The target is a Phage-Barnase-EndoU-ColicinE5/D-RelE like nuclease 3 domain-containing protein from the DPANN group, possibly one domain of a longer chain.

Target sequence: MGIIFEVIDKINRKIHLSMERWSHIRQHHPNVEYSEEVRETLLHPDKIIMDEREGVENCFKYFKHKNQKSRFLKVVVRFLNTNGFVLSAHFVRDIR

Starting nanobody, numbered sequentially along the chain shown: EVQLVESGGGLVQAGGSLRLSCVASGITLSKHHMAWYRQPPGNERDWVATIYKSRTLYADSVKGRFTVSRDNAKNTLYLQMNSLEPEDTATYYCWDLQNNIWGQGTLVTVSS

Folding the sequences together gives this model.
């Protein structure tokens, strides 16, 4: 099982990004250039909005230096109790 | 605008108890991951406890001694601290993970 990273967030939840999910992100959203952008969003989100689906949270972080108009990285995480995994990530222009 | 205001800190002897409060405005506390952090003198902020809906989590150092709870009618978060030790001396902060908003903090000093 290939893991790009695991992090512990600021409320002590473990979140991982699998190689499979990272490949999916890269294929569909190539402007998410570095897995570190996903990692930083999980560790230091500017805002989290709860998804309608139970256990799913949308984490947002602004990336000031991206050469593009959509500068908020939206990272979608599915949690099962205190363990989560990244479902997807892509840049958006505004939170929500 | 979201605001969090802590209160209830003070001087207490080792072995004693203290209850901290965090009053929120601009959010409904039960819909947010709310946390208590503490900053010992000269150190970084450390996570203490989290509450979301009915789920609570605690740092190992406080399990069995501290209890986080919420009064939804008063939109107030509580931290009940029992069996206090000098190592619990810190400024305690209430934090809203989802908005990344901190309160001003309340100082707890535990004397031996």
């Amino acid at each position: 099982m290939g893991i790009i990273f695991e992090v512990i967030d600021k409320i002590n939840r473990k979140i991982h990004l699998s190689m499979e999910r990272w490949s999916h992100i890269r294929q569909h959203h190539p402007n998410v250039e570095y897995s570190e952008e996903v990692r930083e969003t999980l560790l230091h989100p500017d805002k989290i909005i709860m998804d309608e689906r139970e256990g799913v949270e949308n984490c947002f972080k602004y990336f000031k230096h991206k050469n593009q108009k959509s500068r908020f990285l939206k990272v979608v995480v599915r949690f099962l109790n205190t363990n989560g995994f990244v479902l997807s990530a892509h840049f958006v222009r505004d939170i929500r | 605008e979201v605001q969090l205001v802590e209160s209830g800190g003070g001087l207490v002897q080792a072995g004693g108890s203290l209850r901290l409060s965090c009053v929120a405005s601009g959010i409904t506390l039960s819909k947010h991951h709310m946390a208590w952090y503490r900053q010992p003198p000269g150190n970084e902020r450390d996570w203490v406890a989290t509450i979301y809906k009915s789920r609570t989590l605690y740092a190992d150092s406080v399990k069995g001694r501290f209890t986080v709870s919420r009064d939804n009618a008063k939109n107030t978060l509580y931290l009940q601290m029992n069996s206090l030790e000098p190592e619990d001396t810190a400024t305690y902060y209430c934090w809203d993970l989802q908005n990344n908003i901190w309160g001003q903090g309340t100082l707890v000093t535990v004397s031996s």

Every structure and every binding outcome reported here is a computational estimate based on predicted interfaces; none has been measured.

The first candidate carries the mutation Lys53Arg in CDR2. Placed in the working design, which at this point is the starting nanobody, Lys53Arg is predicted to shift binding to the target unfavorably, and by a wide margin. Lys53 makes only marginal contact with target Glu54. With Arg53 the model no longer settles on a reliable placement of the nanobody, so no new contacts can be read. Both side chains are positively charged, and the contacts do not explain so large a loss. The working design keeps Lys53.

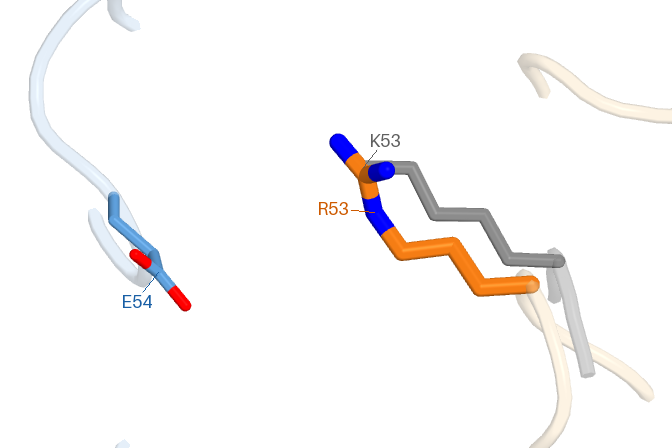
Close-up of Lys53Arg, with the old side chain in gray, the new one in orange and target residue Glu54 in blue. Here and below, any dashes link polar atoms that lie close in one sampled model; the text goes by what most predictions agree on, which may be fewer bonds.

The next candidate carries Tyr52Arg, also in CDR2. For this variant the predicted strength of binding shrinks greatly. In the working design, Tyr52 packs against target Met50, a contact between an aromatic ring and a nonpolar side chain. The Arg52 variant has no dependable predicted pose. A likely reason is that a charged side chain is a poor substitute for an aromatic ring beside methionine. Tyr52 stays.

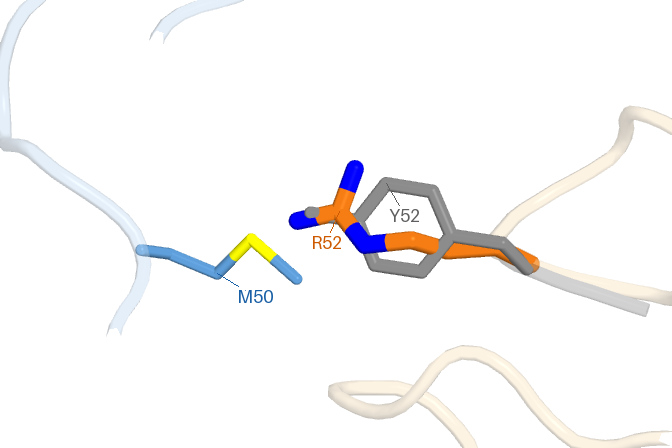
Close-up of Tyr52Arg beside target residue Met50.

The third candidate changes CDR3 with Gln98Val. If tested, it is predicted to come out far behind the working design. Gln98 forms a backbone-to-backbone hydrogen bond with target Ile48, and its side chain packs on Ile48 and Met50. The model cannot place the Val98 variant with confidence, so the fate of these contacts is unknown. Valine is nonpolar and lacks glutamine's amide group, and that loss of polarity may be what hurts. Gln98 is retained.

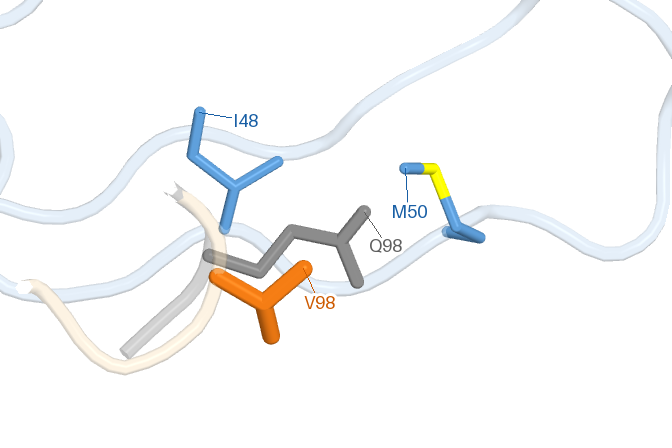
Close-up of Gln98Val, the variant laid onto the earlier design's pose, with target residues Ile48 and Met50.

Trp95Ile, another CDR3 mutation, follows. Scoring Trp95Ile suggests much poorer binding to the target. Trp95 packs on target Lys10 and Ile11 in the working design, whereas the Ile95 variant yields no trustworthy docked arrangement. Isoleucine is nonpolar but smaller than tryptophan and not aromatic, so it probably cannot cover the same surface. The working design continues with Trp95.

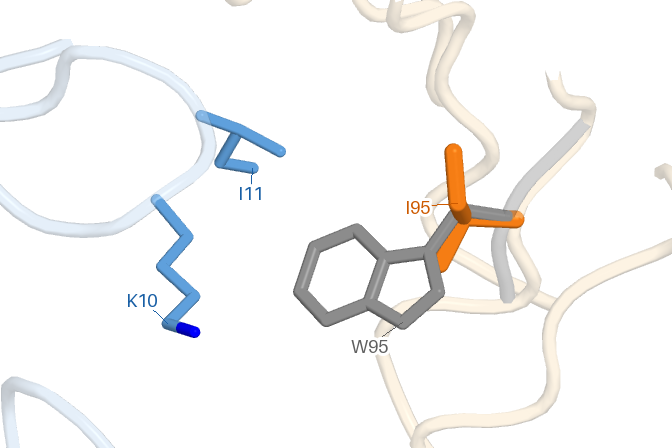
Close-up of Trp95Ile, the variant laid onto the earlier design's pose, with target residues Lys10 and Ile11.

The fifth candidate is Thr50Glu, in CDR2. Status of Thr50Glu: predicted affinity strongly diminished versus the working design. Thr50 is a small residue that packs on target Ile11. Glu50 is larger and negatively charged, and the model finds no firm pose for the nanobody that carries it. Placing a charge against a nonpolar isoleucine is a plausible cause. Thr50 remains in place.

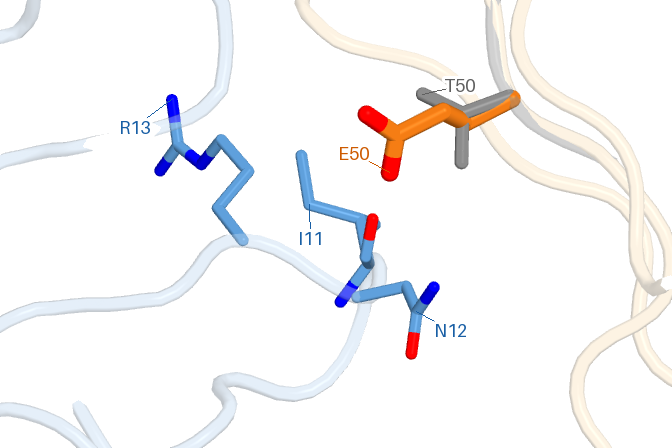
Close-up of Thr50Glu, the variant laid onto the earlier design's pose, with target residues Ile11, Asn12 and Arg13.

Asn100Trp moves the search to the later part of CDR3. Placed in the working design, it is predicted to shift binding to the target very unfavorably. Asn100 only grazes target Pro45 and Asp46, so little contact is at stake on paper. The Trp100 variant nevertheless loses a confident pose. The large ring system may simply be too bulky for a position where a modest polar side chain sits lightly against the target. Asn100 is kept.

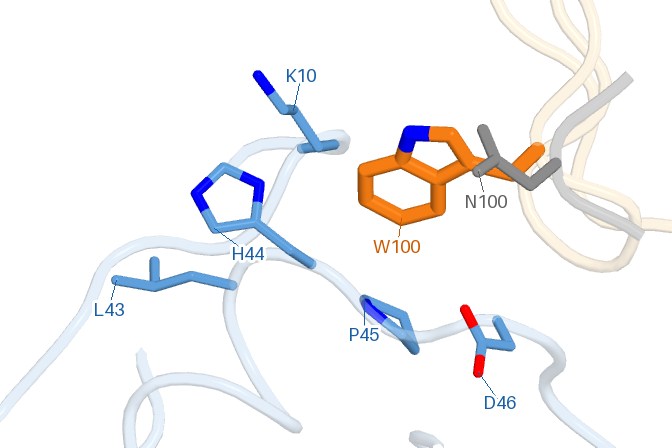
Close-up of Asn100Trp, with target residues Lys10, Leu43, His44, Pro45 and Asp46.

The next candidate carries Ala35Val in CDR1. For the Ala35Val variant, the predicted strength of binding grows. Ala35 has only slight contact with target Ile11, while Val35 packs against it. The gain is not free of cost, since Thr50 and Trp95 both lose their packing on the same isoleucine. The larger nonpolar side chain at position 35 probably suits Ile11 better, and on balance the exchange is favorable. Ala35Val is carried forward, and the working design now has Val35.

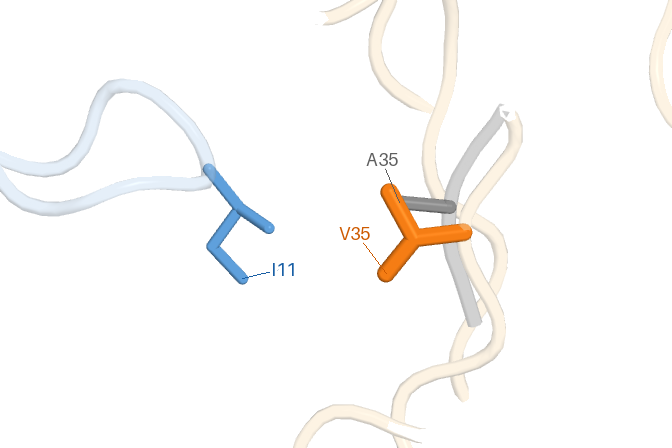
Close-up of Ala35Val beside target residue Ile11.

Thr50Pro returns to CDR2 in this updated background. If tested, it is predicted to come out far behind the working design. Thr50 now barely meets target Ile11, so lost contact alone is a weak explanation. The Pro50 variant has no reliable predicted placement. Proline is rigid and restricts the backbone, which may disturb the loop. Thr50 stays.

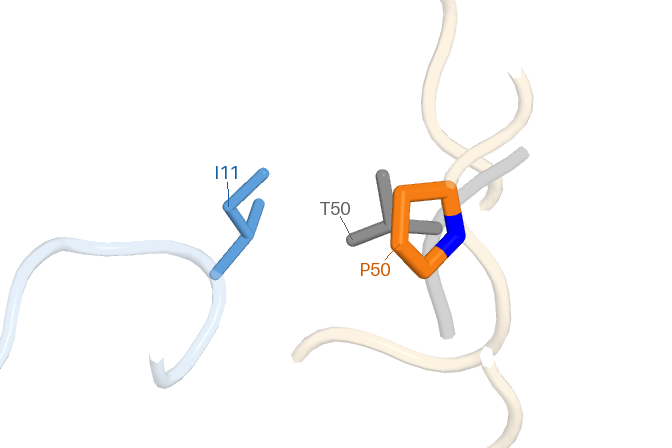
Close-up of Thr50Pro beside target residue Ile11.

The ninth candidate, Tyr52Lys, tests a second positive charge at position 52. Scoring Tyr52Lys suggests much poorer binding to the target. Tyr52 still packs on target Met50 in the working design, and with Lys52 the predicted pose is again lost. As with arginine, a flexible charged side chain probably cannot replace the aromatic packing on methionine. The working design retains Tyr52.

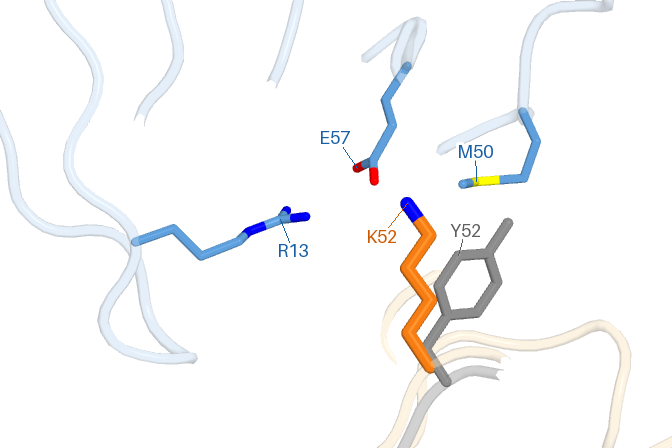
Close-up of Tyr52Lys, the variant laid onto the earlier design's pose, with target residues Arg13, Met50 and Glu57.

Tyr52His puts a smaller aromatic residue at the same CDR2 position. Status of Tyr52His: predicted affinity diminished versus the working design, though less severely than with lysine or arginine. This time the contact can be followed. Where Tyr52 packs on target Met50, His52 makes only slight contact with it. Histidine's ring is smaller and more polar than tyrosine's, which fits the weaker contact. Tyr52 is kept.

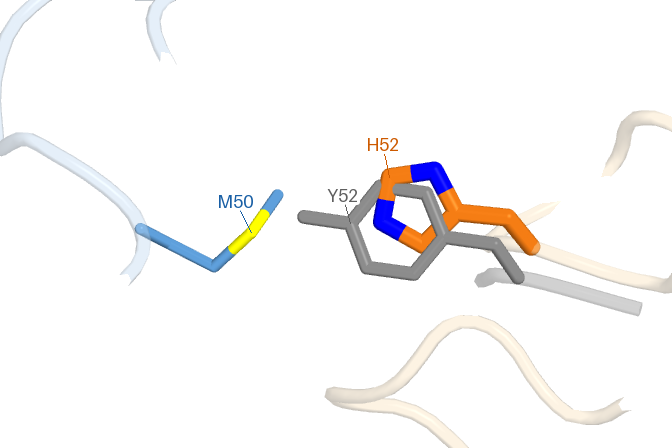
Close-up of Tyr52His beside target residue Met50.

Leu97Phe alters a nonpolar position in CDR3. Placed in the working design, it is predicted to leave binding to the target about where it was. Leu97 packs on target Ile11 and Ile48, and Phe97 packs on the same two residues. Both side chains are nonpolar, and this part of the target apparently accepts either. With no predicted advantage, the mutation is not carried forward, and Leu97 remains.

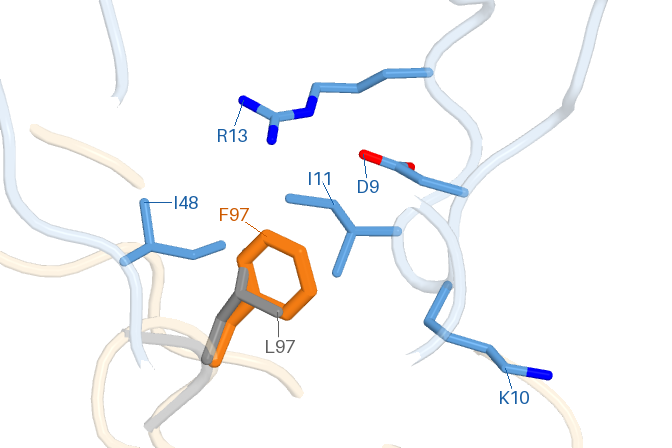
Close-up of Leu97Phe, with target residues Asp9, Lys10, Ile11, Arg13 and Ile48.

The next candidate carries His33Tyr in CDR1. For the His33Tyr variant, the predicted strength of binding grows. In the working design His33 packs on target Ile11 and Met50 and hydrogen-bonds to Glu57. Tyr33 keeps all of this, adds packing on Glu57 and gains a hydrogen bond to Arg13. Nearby, the framework residue Tyr37 also begins to pack on target Lys10. Tyrosine probably succeeds because it joins a large aromatic ring to a polar hydroxyl group. His33Tyr is carried forward, so the working design now has Tyr33 and Val35.

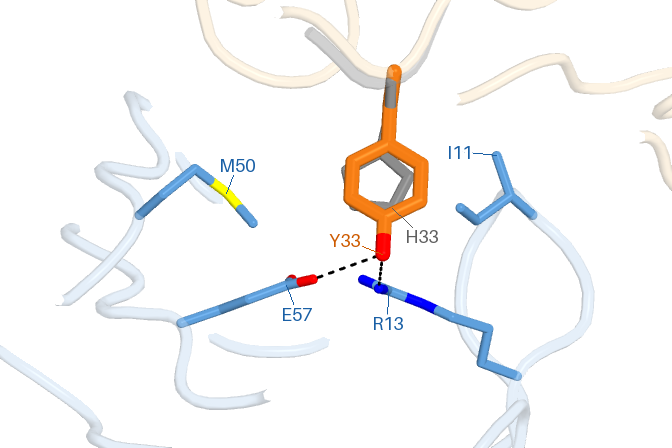
Close-up of His33Tyr, with target residues Ile11, Arg13, Met50 and Glu57.

Asn100Tyr places another large aromatic residue late in CDR3. If tested, it is predicted to come out far behind the working design. Asn100 still has only a light touch on target Pro45 and Asp46, and the Tyr100 variant cannot be placed with confidence. Tyrosine has a polar group that tryptophan at this position offers differently, yet both fail in the model, so size is the likelier problem. Asn100 stays.

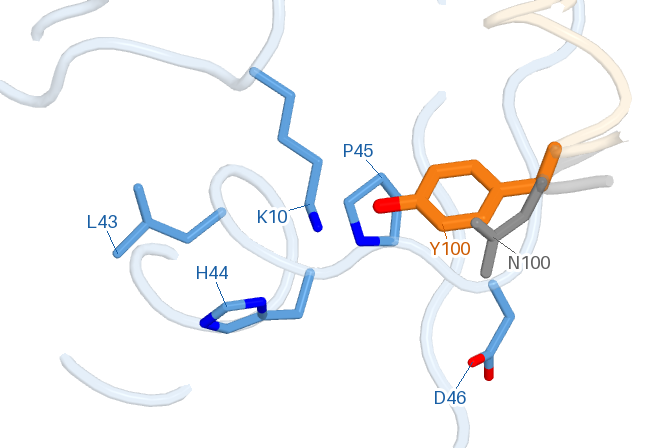
Close-up of Asn100Tyr, with target residues Lys10, Leu43, His44, Pro45 and Asp46.

Gln98Thr returns to the CDR3 residue beside Ile48. Scoring Gln98Thr suggests much poorer binding to the target. Thr98 preserves the backbone-to-backbone hydrogen bond with target Ile48, but the side-chain packing on Ile48 and Met50 disappears. The neighboring Asn99 also loses its hydrogen bond to target Lys47. Threonine is shorter than glutamine and has no amide group, so it probably offers too little here, even though it is polar. Gln98 is retained.

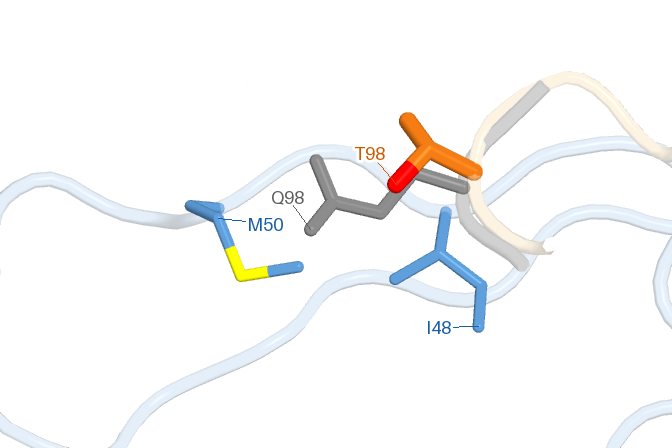
Close-up of Gln98Thr, with target residues Ile48 and Met50.

Tyr33Phe removes little more than the hydroxyl group from the CDR1 tyrosine. Status of Tyr33Phe: predicted affinity strongly diminished versus the working design. Phe33 still packs on target Ile11 and Met50, but the hydrogen bonds to Arg13 and Glu57 are gone, along with the packing on Glu57. Because the ring itself is preserved, the comparison suggests that the hydroxyl group matters a great deal. Tyr33 stays.

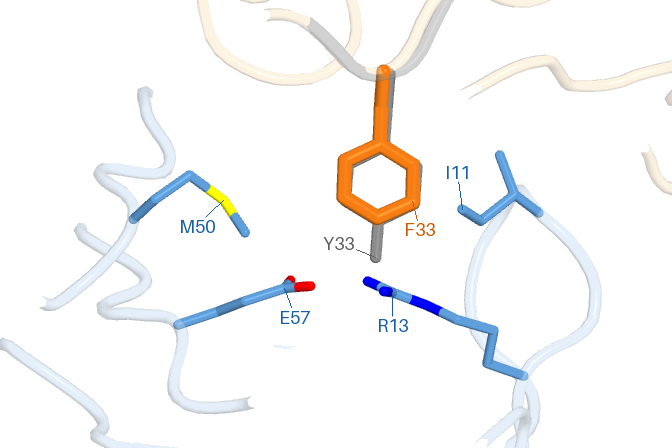
Close-up of Tyr33Phe, with target residues Ile11, Arg13, Met50 and Glu57.

Tyr33Ile removes both the ring and the hydroxyl group. Placed in the working design, it is predicted to shift binding to the target unfavorably. Ile33 packs only on target Met50, losing the contacts with Ile11, Arg13 and Glu57. A nonpolar side chain without a hydrogen-bonding group probably leaves the polar neighbors unsatisfied. The contacts do not explain why this loss is smaller than the one predicted for phenylalanine, which keeps more packing. Tyr33 is kept.

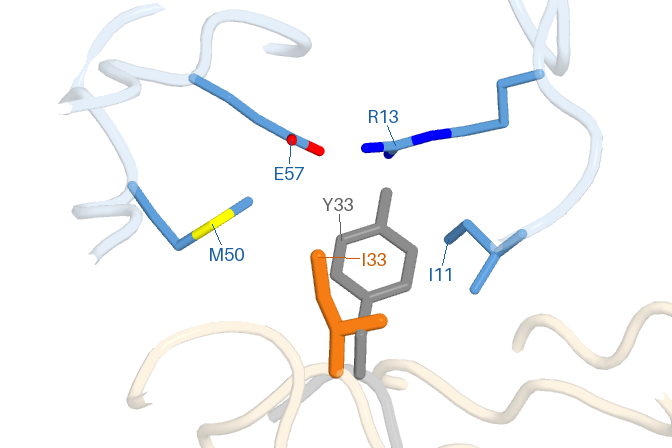
Close-up of Tyr33Ile, with target residues Ile11, Arg13, Met50 and Glu57.

Trp95Tyr exchanges one aromatic residue for another in CDR3. For the Trp95Tyr variant, the predicted strength of binding persists, about level with the working design. Trp95 packs on target Lys10, and so does Tyr95. Thr50 also regains packing on target Ile11, without a visible benefit overall. An aromatic ring seems to be what this position needs, whichever of the two supplies it. The mutation is not carried forward, and Trp95 remains.

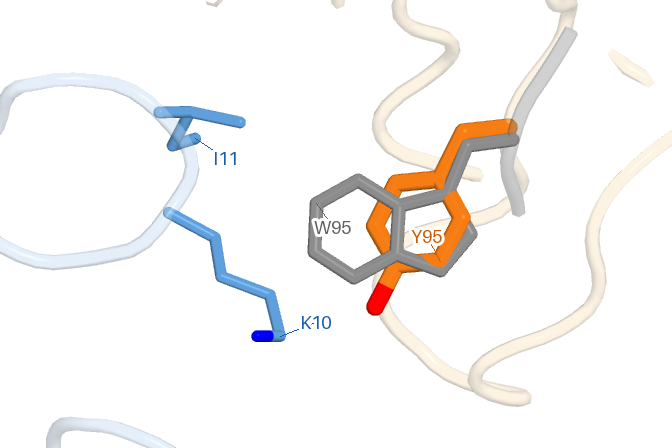
Close-up of Trp95Tyr, with target residues Lys10 and Ile11.

Gln98Asn shortens the CDR3 side chain but keeps its amide group. If tested, it is predicted to come out ahead of the working design. Asn98 maintains the backbone-to-backbone hydrogen bond with target Ile48, and its side chain adds a second hydrogen bond to the backbone of the same residue. It still packs on Ile48 but gives up the packing on Met50. The added polar contact probably outweighs that loss. Gln98Asn is carried forward, joining Tyr33 and Val35 in the working design.

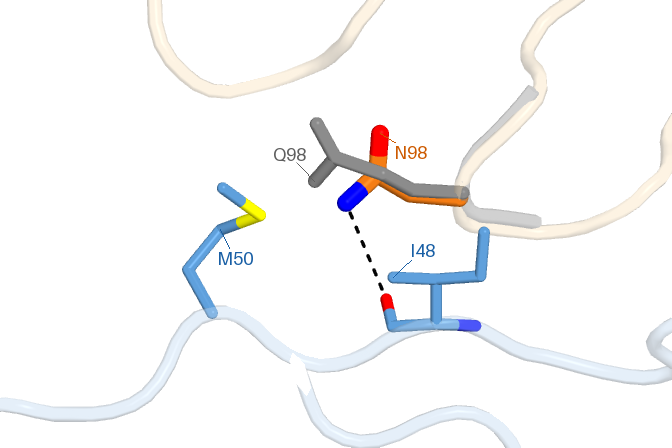
Close-up of Gln98Asn, with target residues Ile48 and Met50.

Trp95Val puts a small nonpolar residue at position 95. Scoring Trp95Val suggests poorer binding to the target. Trp95 packs on target Lys10, whereas Val95 has no lasting contact with the target. Leu97 begins to pack on Lys10, but this does not make up for the change. Valine is probably too small to reach the surface that an aromatic ring covers. The working design keeps Trp95.

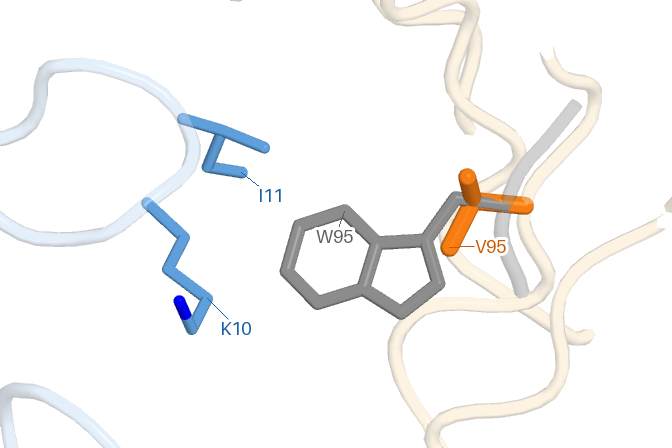
Close-up of Trp95Val, with target residues Lys10 and Ile11.

The overall best design is therefore the starting nanobody with Ala35Val, His33Tyr and Gln98Asn. It is predicted to bind far better than the start, and its modelled interface is confident.

Final design: EVQLVESGGGLVQAGGSLRLSCVASGITLSKHYMVWYRQPPGNERDWVATIYKSRTLYADSVKGRFTVSRDNAKNTLYLQMNSLEPEDTATYYCWDLNNNIWGQGTLVTVSS

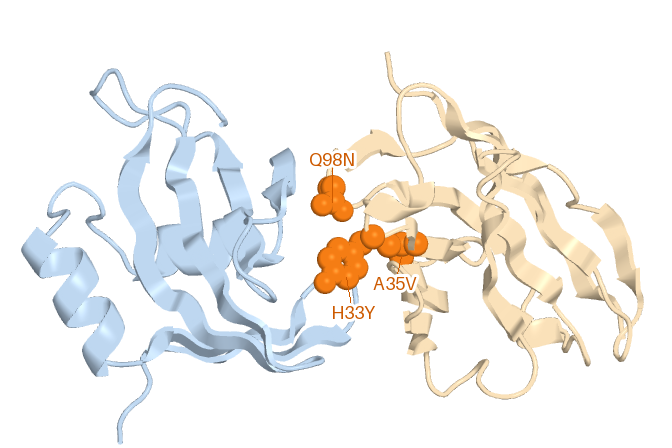
The whole final complex, with the target in pale blue, the nanobody in pale orange and the side chains that differ from the start as orange spheres.

Taken together, the predictions favor a binder that covers the nonpolar target residues Ile11, Ile48 and Met50 while meeting the polar groups around them. Position 33 calls for tyrosine, whose ring packs on Ile11 and Met50 and whose hydroxyl group appears essential near Arg13 and Glu57. Position 35 benefits from valine, which fills against Ile11 better than alanine does. Position 52 needs the full tyrosine ring on Met50; histidine is weaker, and lysine and arginine are much worse.

In CDR3, position 95 wants an aromatic residue over Lys10, either tryptophan or tyrosine, and not isoleucine or valine. Position 97 accepts leucine or phenylalanine against Ile11 and Ile48. Position 98 favors a side chain with an amide group, and asparagine is preferred to glutamine because it also bonds to the backbone of Ile48; valine and threonine are best avoided. Asn99 hydrogen-bonds to Lys47 in the final model, and Asn100 to the backbone of Pro45, where bulky aromatic residues are strongly disfavored.

At position 50, threonine is safer than glutamate or proline. Lys53 is also best left alone, although the contacts give no clear reason why.